The target is a DUF2442 domain-containing protein from Pseudomonadota. Its binding site is a surface of strands and adjoining loops, bordered by helical residues, and the binder is a nanobody (VHH).

Target sequence: MRDVIPLPGYRLAVRFHDGTAGTVDMAAMITAPTAGVFARLRDPAEFARVHVLYGVVTWPGEIDLAPDAMHDALAATGEWVLAA

Starting nanobody: EVQLLESGGGEVQPGGSLRLSCAASGFTISNAYMSWYRQAPGKQREWVSTINENGGTQYAESVKGRFTISRDNAKNTLYLQMSSLRAEDTAVYYCAALELFYDDDSGHEVDFERYWGQGTLVTVKP

The predicted pose of the binder on its target:
Amino acid sequence: MRDVIPLPGYRLAVRFHDGTAGTVDMAAMITAPTAGVFARLRDPAEFARVHVLYGVVTWPGEIDLAPDAMHDALAATGEWVLAA
Amino acid sequence: EVQLLESGGGEVQPGGSLRLSCAASGFTISNAYMSWYRQAPGKQREWVSTINENGGTQYAESVKGRFTISRDNAKNTLYLQMSSLRAEDTAVYYCAALELFYDDDSGHEVDFERYWGQGTLVTVKP
Repeated sequence: MRDVIPLPGYRLAVRFHDGTAGTVDMAAMITAPTAGVFARLRDPAEFARVHVLYGVVTWPGEIDLAPDAMHDALAATGEWVLAA
Repeated sequence: EVQLLESGGGEVQPGGSLRLSCAASGFTISNAYMSWYRQAPGKQREWVSTINENGGTQYAESVKGRFTISRDNAKNTLYLQMSSLRAEDTAVYYCAALELFYDDDSGHEVDFERYWGQGTLVTVKP
């Protein structure tokens, strides 16, 4: 993972070192009653604290997204929509 | 060459107002997500507000109701109107832009570029 940038609507713009890029849409997952630790990210200011840590999309508090699943989804369609 | 040049910072009393400007060159702000961030002494940079390409706005809870983001597309300039300023608003304020590039055939985002200004200092006196 090379770059991650927060977008409105609980989305991310992401780019991998191999040039694979696209969007991650987390809205359904974050707003679901089953969001667990991700529920904290409903606050736009917390969501905006996203960064890359050791190649992984990460938020403070050790919340992260699986890079392999993300890469596969983006390589296939250009987006990864996370289900509730 | 892309440049973002902030201005309008300065010293102000509590309860006062300031208007920050960010003049952009090298790209068109109406097609970008434009944001303000700030960094207080000893703290990490934090998001303040965003205006998207459709004009929709978002604010951090700490500034909601006190700050207003806007833009003038003819002048290619982003603004932050700050009112009811408090000591905790003291920070260097940064203009940021996110320019997205799309594949015309598919409509999918194929790349993006991120730009930062140099910052403008806002000091709210005790």

All structures and binding effects here come from computation, not measurement. Residues are numbered sequentially along each chain, not by an antibody scheme. Every substitution is in the nanobody, and each step is compared with the baseline, the best design so far.

## Step 1: Position 52

N52 in CDR2 only grazes target P8. What follows from N to L at position 52?

Result: The variant is predicted to bind more weakly, so N52 stays. No reliable pose emerges, but this peripheral position may prefer a small polar side chain to a hydrophobic one.

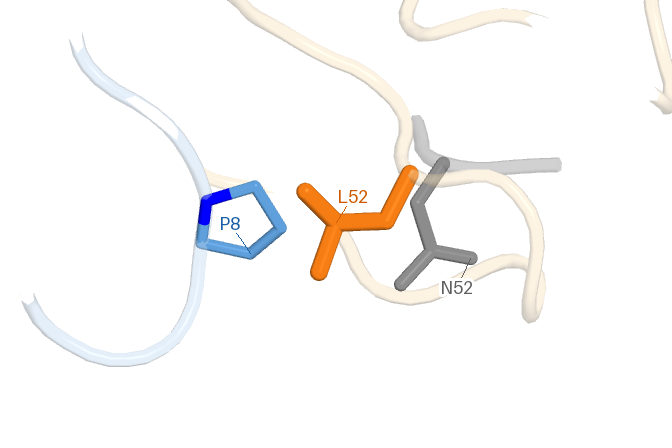
N to L at position 52 beside target P8, with the old side chain gray, the new one orange and target residues blue. Dashes in these pictures mark polar contacts in a single prediction; the text counts only contacts that most of the models share.

## Step 2: Positions 58, 98 and 112

Binder Q58 brushes target P8 and P44, and binder L98 rests on target I5. In CDR3, F112 contacts target D3, I5, A13, V14 and R15, with a backbone hydrogen bond to the last. How do Q to I at position 58, L to V at position 98 and F to Y at position 112 fare together?

Result: The combination is computed to be unfavorable and is dropped. Its pose is uncertain, and no single substitution can be blamed.

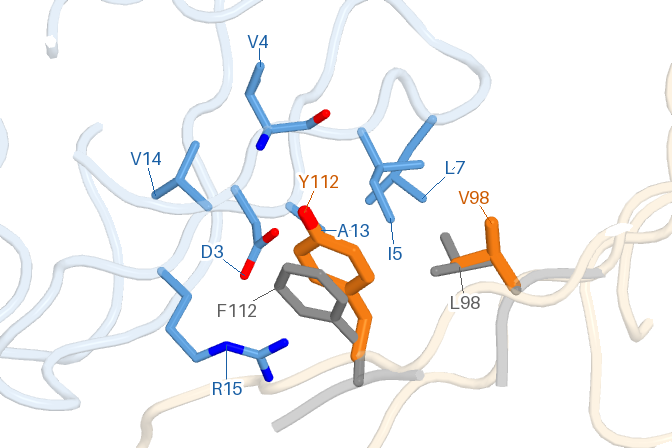
F to Y at position 112 and L to V at position 98, laid onto the baseline pose near target I5, L7, A13 and R15.

## Step 3: Position 112

The ring of binder F112 lies across the strand surface around target I5, A13 and V14. What does F to G at position 112 do?

Result: Weaker binding is predicted, and F112 remains. The new contacts are unresolved, but glycine has no side chain and probably leaves this largely nonpolar patch uncovered.

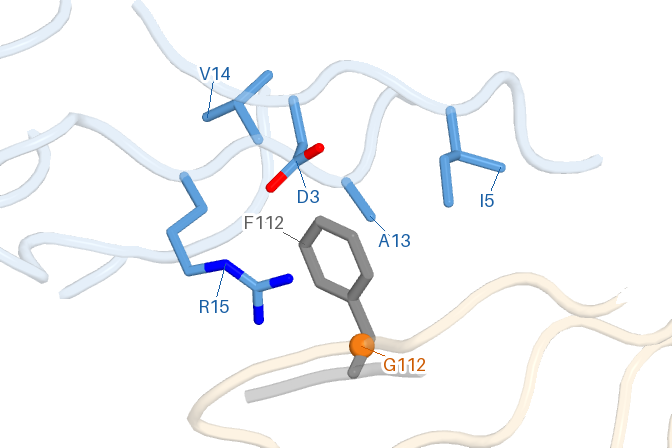
F to G at position 112, laid onto the baseline pose with target D3, I5, A13, V14 and R15.

## Step 4: Position 58

Q58 in CDR2 just reaches target P8 and P44. How does Q to M at position 58 compare?

Result: Methionine is computed to be unfavorable and is not kept. With no dependable pose, one can only infer that a long nonpolar chain gains too little from these prolines to offset losing the amide.

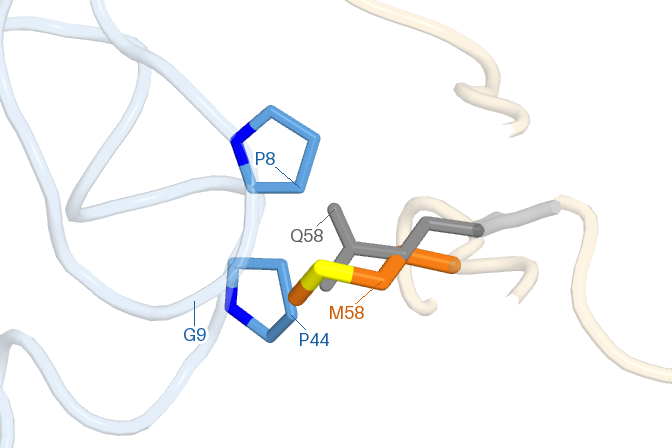
Q to M at position 58 near target P8, G9 and P44.

## Step 5: Position 33

Y33 in CDR1 sits against target L7 and P8 and hydrogen-bonds to target R11. What is the effect of Y to M at position 33?

Result: This variant is predicted to bind more weakly, leaving Y33 in place. Its placement is unclear, though methionine lacks both the flat ring and the hydroxyl, and either loss could matter.

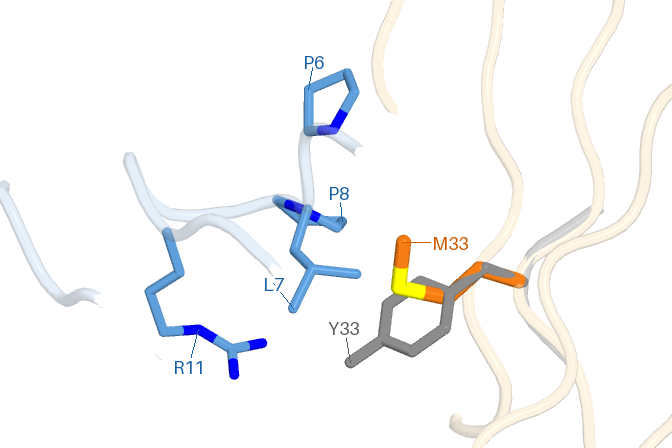
Y to M at position 33, laid onto the baseline pose beside target L7, P8 and R11.

## Step 6: Position 109

E109 in CDR3 skims target A21, G22 and T23. What happens with E to P at position 109?

Result: The design is predicted to bind more tightly and becomes the baseline. P109 settles against target T23. Proline's ring offers a compact packing surface and restricts the backbone, which may hold the loop in a suitable shape.

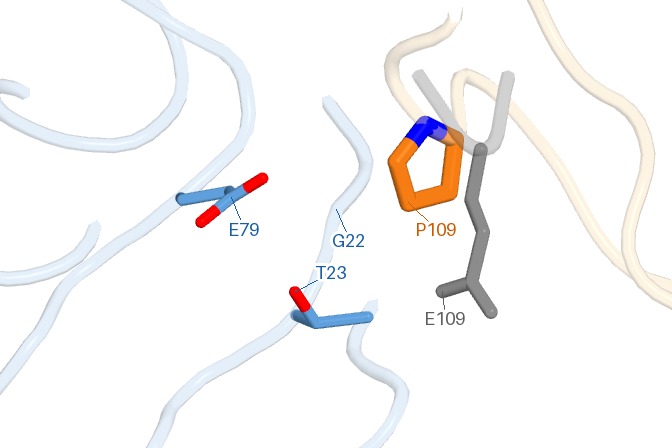
E to P at position 109 with target G22, T23 and E79.

## Step 7: Position 108

In this baseline, H108 of CDR3 leans on target E79. How does H to T at position 108 turn out?

Result: It is computed to be strongly unfavorable, so H108 is retained. There is no trustworthy pose to inspect. Threonine may be too short to replace the polar imidazole ring against this target loop.

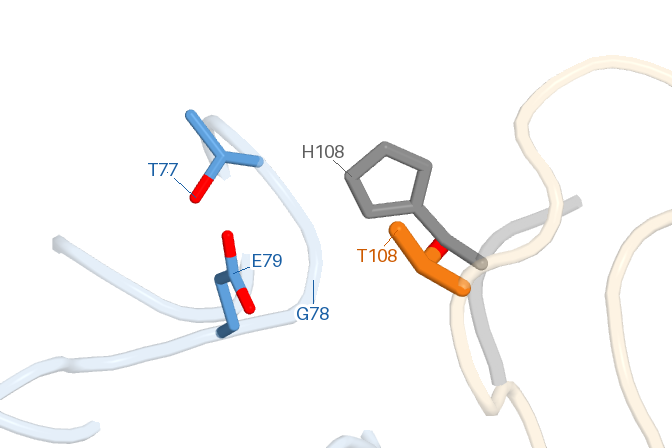
H to T at position 108 near target T77, G78 and E79.

## Step 8: Positions 33, 50 and 112

Binder Y33 engages target L7, P8 and R11, T50 in CDR2 meets target P8, and binder F112 covers the strand patch. What comes of Y to N at position 33, T to A at position 50 and F to R at position 112?

Result: The variant is predicted to bind far more weakly, and the baseline stands. The pose is unresolved. Removing two aromatic rings while bringing a positive charge near target R15 is plausibly costly, but the contributions cannot be separated.

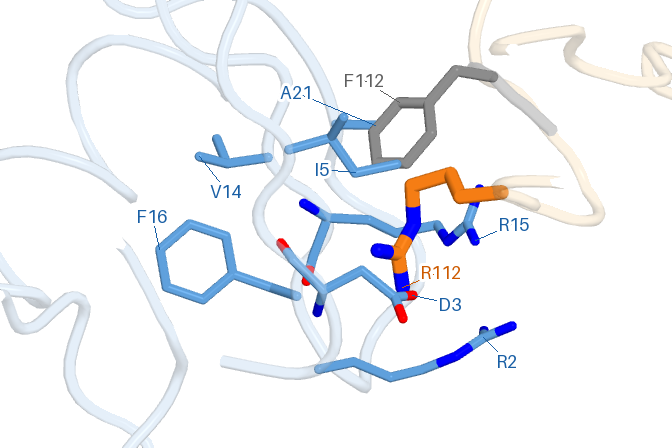
F to R at position 112, laid onto the baseline pose near target D3, I5, V14 and R15.

## Step 9: Position 109

Binder P109 rests against target T23. What does P to Y at position 109 bring?

Result: Tyrosine is computed to be unfavorable, and proline stays. The new contacts cannot be assigned reliably, but a looser backbone carrying a bulky ring may fit this spot less well.

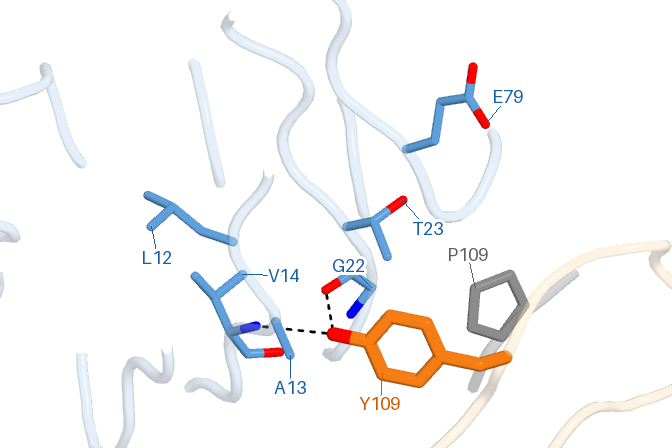
P to Y at position 109 among target A13, G22, T23 and E79.

## Step 10: Position 58

Binder Q58 now lies against target P44. How does Q to I at position 58 fare alone?

Result: The prediction is weaker binding, with no settled pose, so Q58 remains. Like methionine, isoleucine may put a sizable hydrophobic group where it stays partly exposed to water.

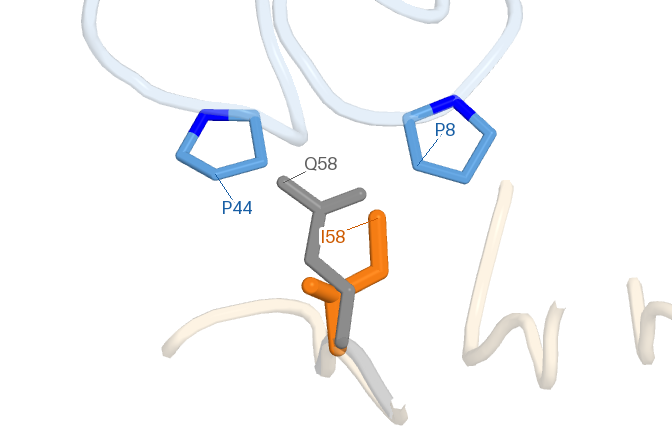
Q to I at position 58 beside target P8 and P44.

## Step 11: Positions 50, 52 and 58

In CDR2, T50 contacts target P8, N52 grazes it, and Q58 contacts target P44. What is the joint effect of T to Q at position 50, N to D at position 52 and Q to E at position 58?

Result: Together they are computed to be favorable, and all three enter the baseline. Q50 and D52 both pack against target P8, E58 keeps target P44, and binder H108 gains contact with target T77. A closer fit around target P8 may help, although no one substitution can take the credit.

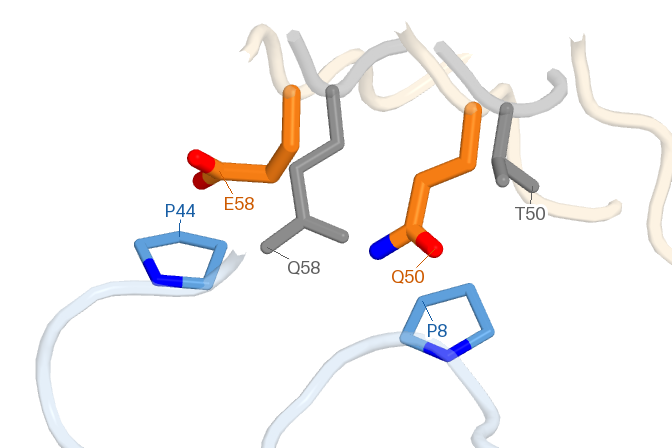
Q to E at position 58 and T to Q at position 50 with target P8 and P44.

## Step 12: Position 111

D111 in CDR3 forms a salt bridge with target R15. What follows from D to Y at position 111?

Result: Much weaker binding is predicted, and D111 is kept. Although the variant cannot be placed with confidence, neutral tyrosine cannot supply the countercharge to arginine, making the lost salt bridge a likely cause.

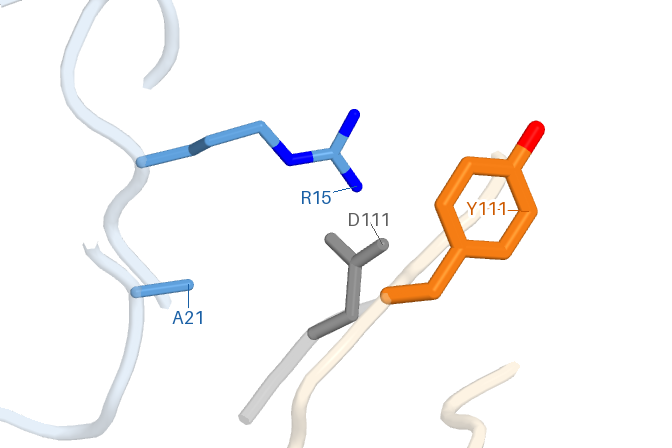
D to Y at position 111 near target R15 and A21.

## Step 13: Position 98

L98 in CDR3 touches target I5 and L7. What does L to V at position 98 do by itself?

Result: The variant is predicted to bind more tightly and becomes the baseline. V98 keeps both contacts. Elsewhere, binder Y33 gains packing against target R11, binder E53 forms a salt bridge with that arginine, and binder F112 loses contact with target D3. The smaller hydrophobic side chain may let the nanobody settle toward target R11. This substitution was also part of the unfavorable step 2, so a group's outcome need not describe each member.

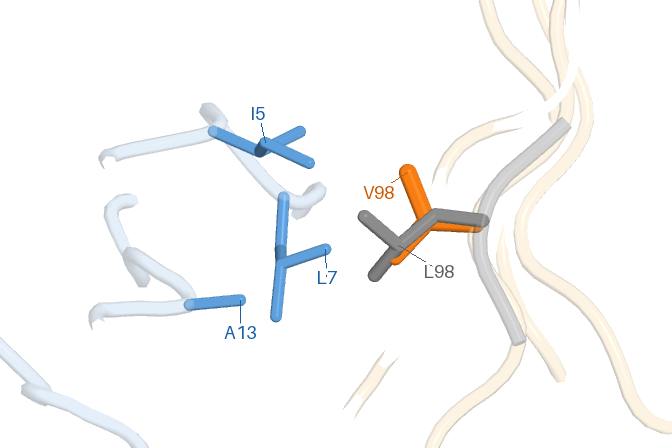
L to V at position 98 with target I5, L7 and A13.

## Step 14: Positions 50, 58 and 109

Binder Q50 contacts target P8, binder E58 now only brushes target P44, and binder P109 nestles among target G22, T23, G78 and E79. How do Q to H at position 50, E to D at position 58 and P to R at position 109 compare?

Result: Predicted binding is about unchanged, so the baseline holds. H50 and D58 preserve the old contacts, R109 merely skims target G19, A21 and G78, and binder H108 loses its hydrogen bond to the backbone of target T77. The contacts do not explain why these losses carry no clear cost.

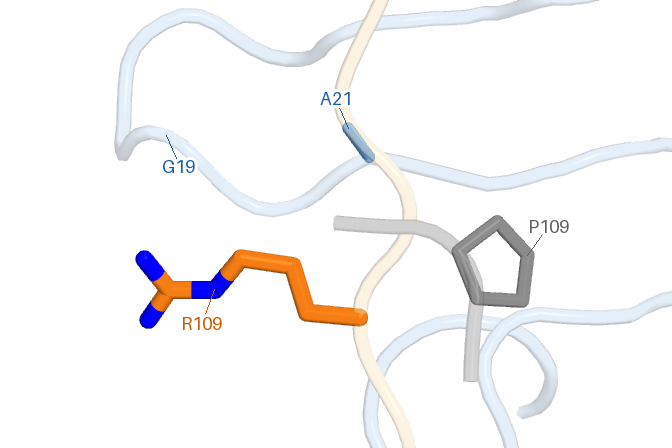
P to R at position 109 near target G19 and A21, with the old binder laid onto the new pose.

## Step 15: Positions 108, 109 and 114

Within CDR3, H108 touches target T77 and hydrogen-bonds to its backbone, P109 contacts target G22, T23, G78 and E79, and R114 rests on target I5. What happens with H to D at position 108, P to H at position 109 and R to H at position 114?

Result: The set is computed to be unfavorable and is discarded. H114 still meets target I5, but D108 only grazes target A76, T77 and G78, and H109 makes no consistent contact. Binder E53 also loses its salt bridge, and binder L100 its contact with target T23. Loosening around positions 108 and 109 is a plausible cause, though neither is isolated here.

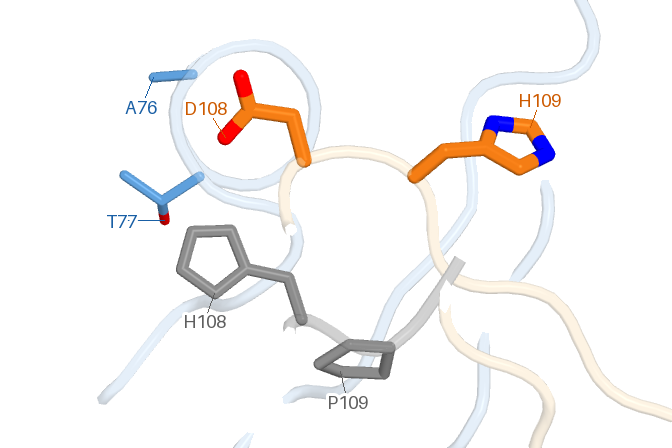
P to H at position 109 and H to D at position 108 near target A76 and T77, with the old binder laid onto the new pose.

## Step 16: Position 33

Binder Y33 now packs against target L7, P8 and R11, hydrogen-bonding to the arginine. What is the effect of Y to L at position 33?

Result: With leucine the nanobody is predicted to bind more weakly, so tyrosine stays. L33 retains target L7 and P8 but not R11. Binder E53 loses its salt bridge, and binder Q50 and D52 lose their packing on target P8. New contacts from binder H108 to target E79 and binder F112 to target D3 apparently do not compensate. As with methionine, hydrophobicity alone seems insufficient.

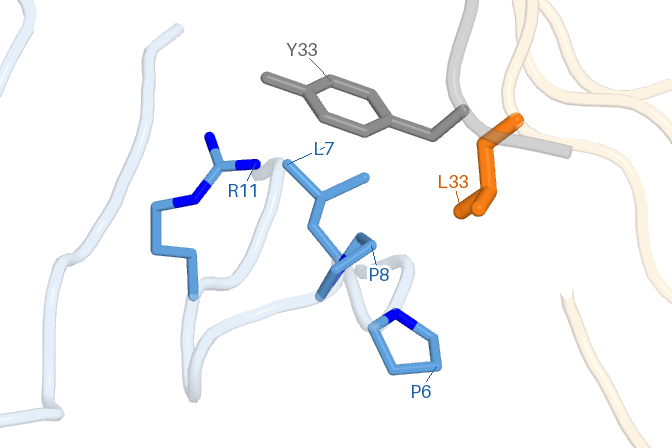
Y to L at position 33 beside target P6, L7, P8 and R11.

## Step 17: Position 58

Binder E58 makes only glancing contact with target P44. How does E to P at position 58 turn out?

Result: The substitution is computed to be roughly neutral and is not adopted. P58 touches target P44 just as lightly, while binder Y33 loses its packing against target R11. A negative charge therefore seems unnecessary here, and compact proline may avoid the cost of larger hydrophobic residues.

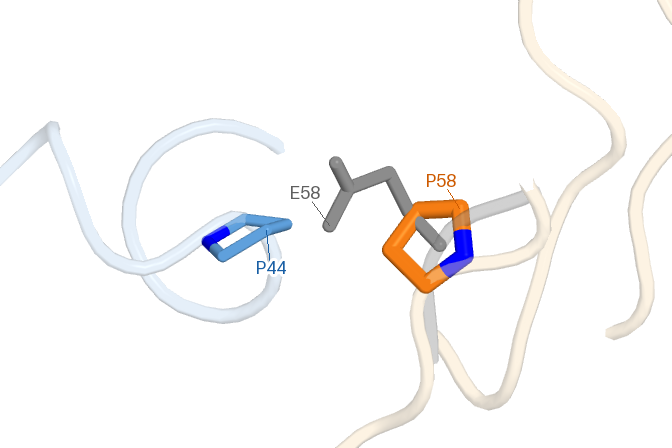
E to P at position 58 next to target P44.

## The resulting design

The best design is the baseline from step 13, predicted to bind far more tightly than the start. It carries T to Q at position 50, N to D at position 52, Q to E at position 58, L to V at position 98 and E to P at position 109, and its interface is modelled with confidence.

Final nanobody: EVQLLESGGGEVQPGGSLRLSCAASGFTISNAYMSWYRQAPGKQREWVSQIDENGGTEYAESVKGRFTISRDNAKNTLYLQMSSLRAEDTAVYYCAAVELFYDDDSGHPVDFERYWGQGTLVTVKP

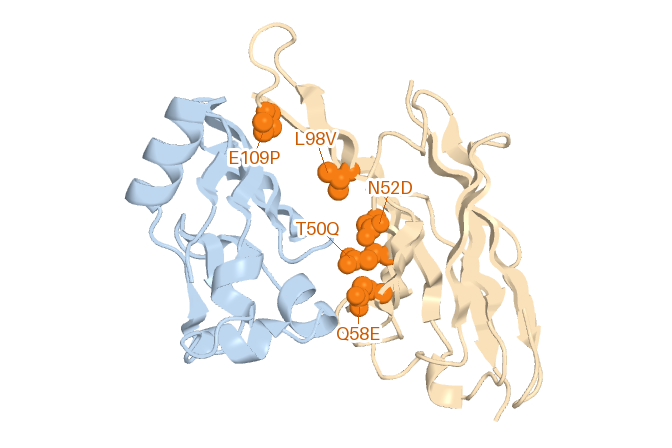
The whole final complex, with the target pale blue, the binder pale orange and side chains that differ from the start as orange spheres.

## What this target wants

The predictions favor nonpolar cover for the target's strands: phenylalanine at binder position 112, and valine over leucine at 98. They also favor partners for the target's arginines, with binder D111 pairing with target R15, and binder Y33 and E53 engaging target R11. Histidine at 108 and proline at 109 suit the region around target T23 and T77, while polar residues at 50 and 52 fit beside target P8. Framework W47 contacts target P44, A45 and A48, though its contribution is untested.

The predictions argue against removing the rings at binder positions 33, 108 and 112, placing tyrosine at 109 or 111, and introducing sizable hydrophobic side chains at the lightly contacting positions 52 and 58.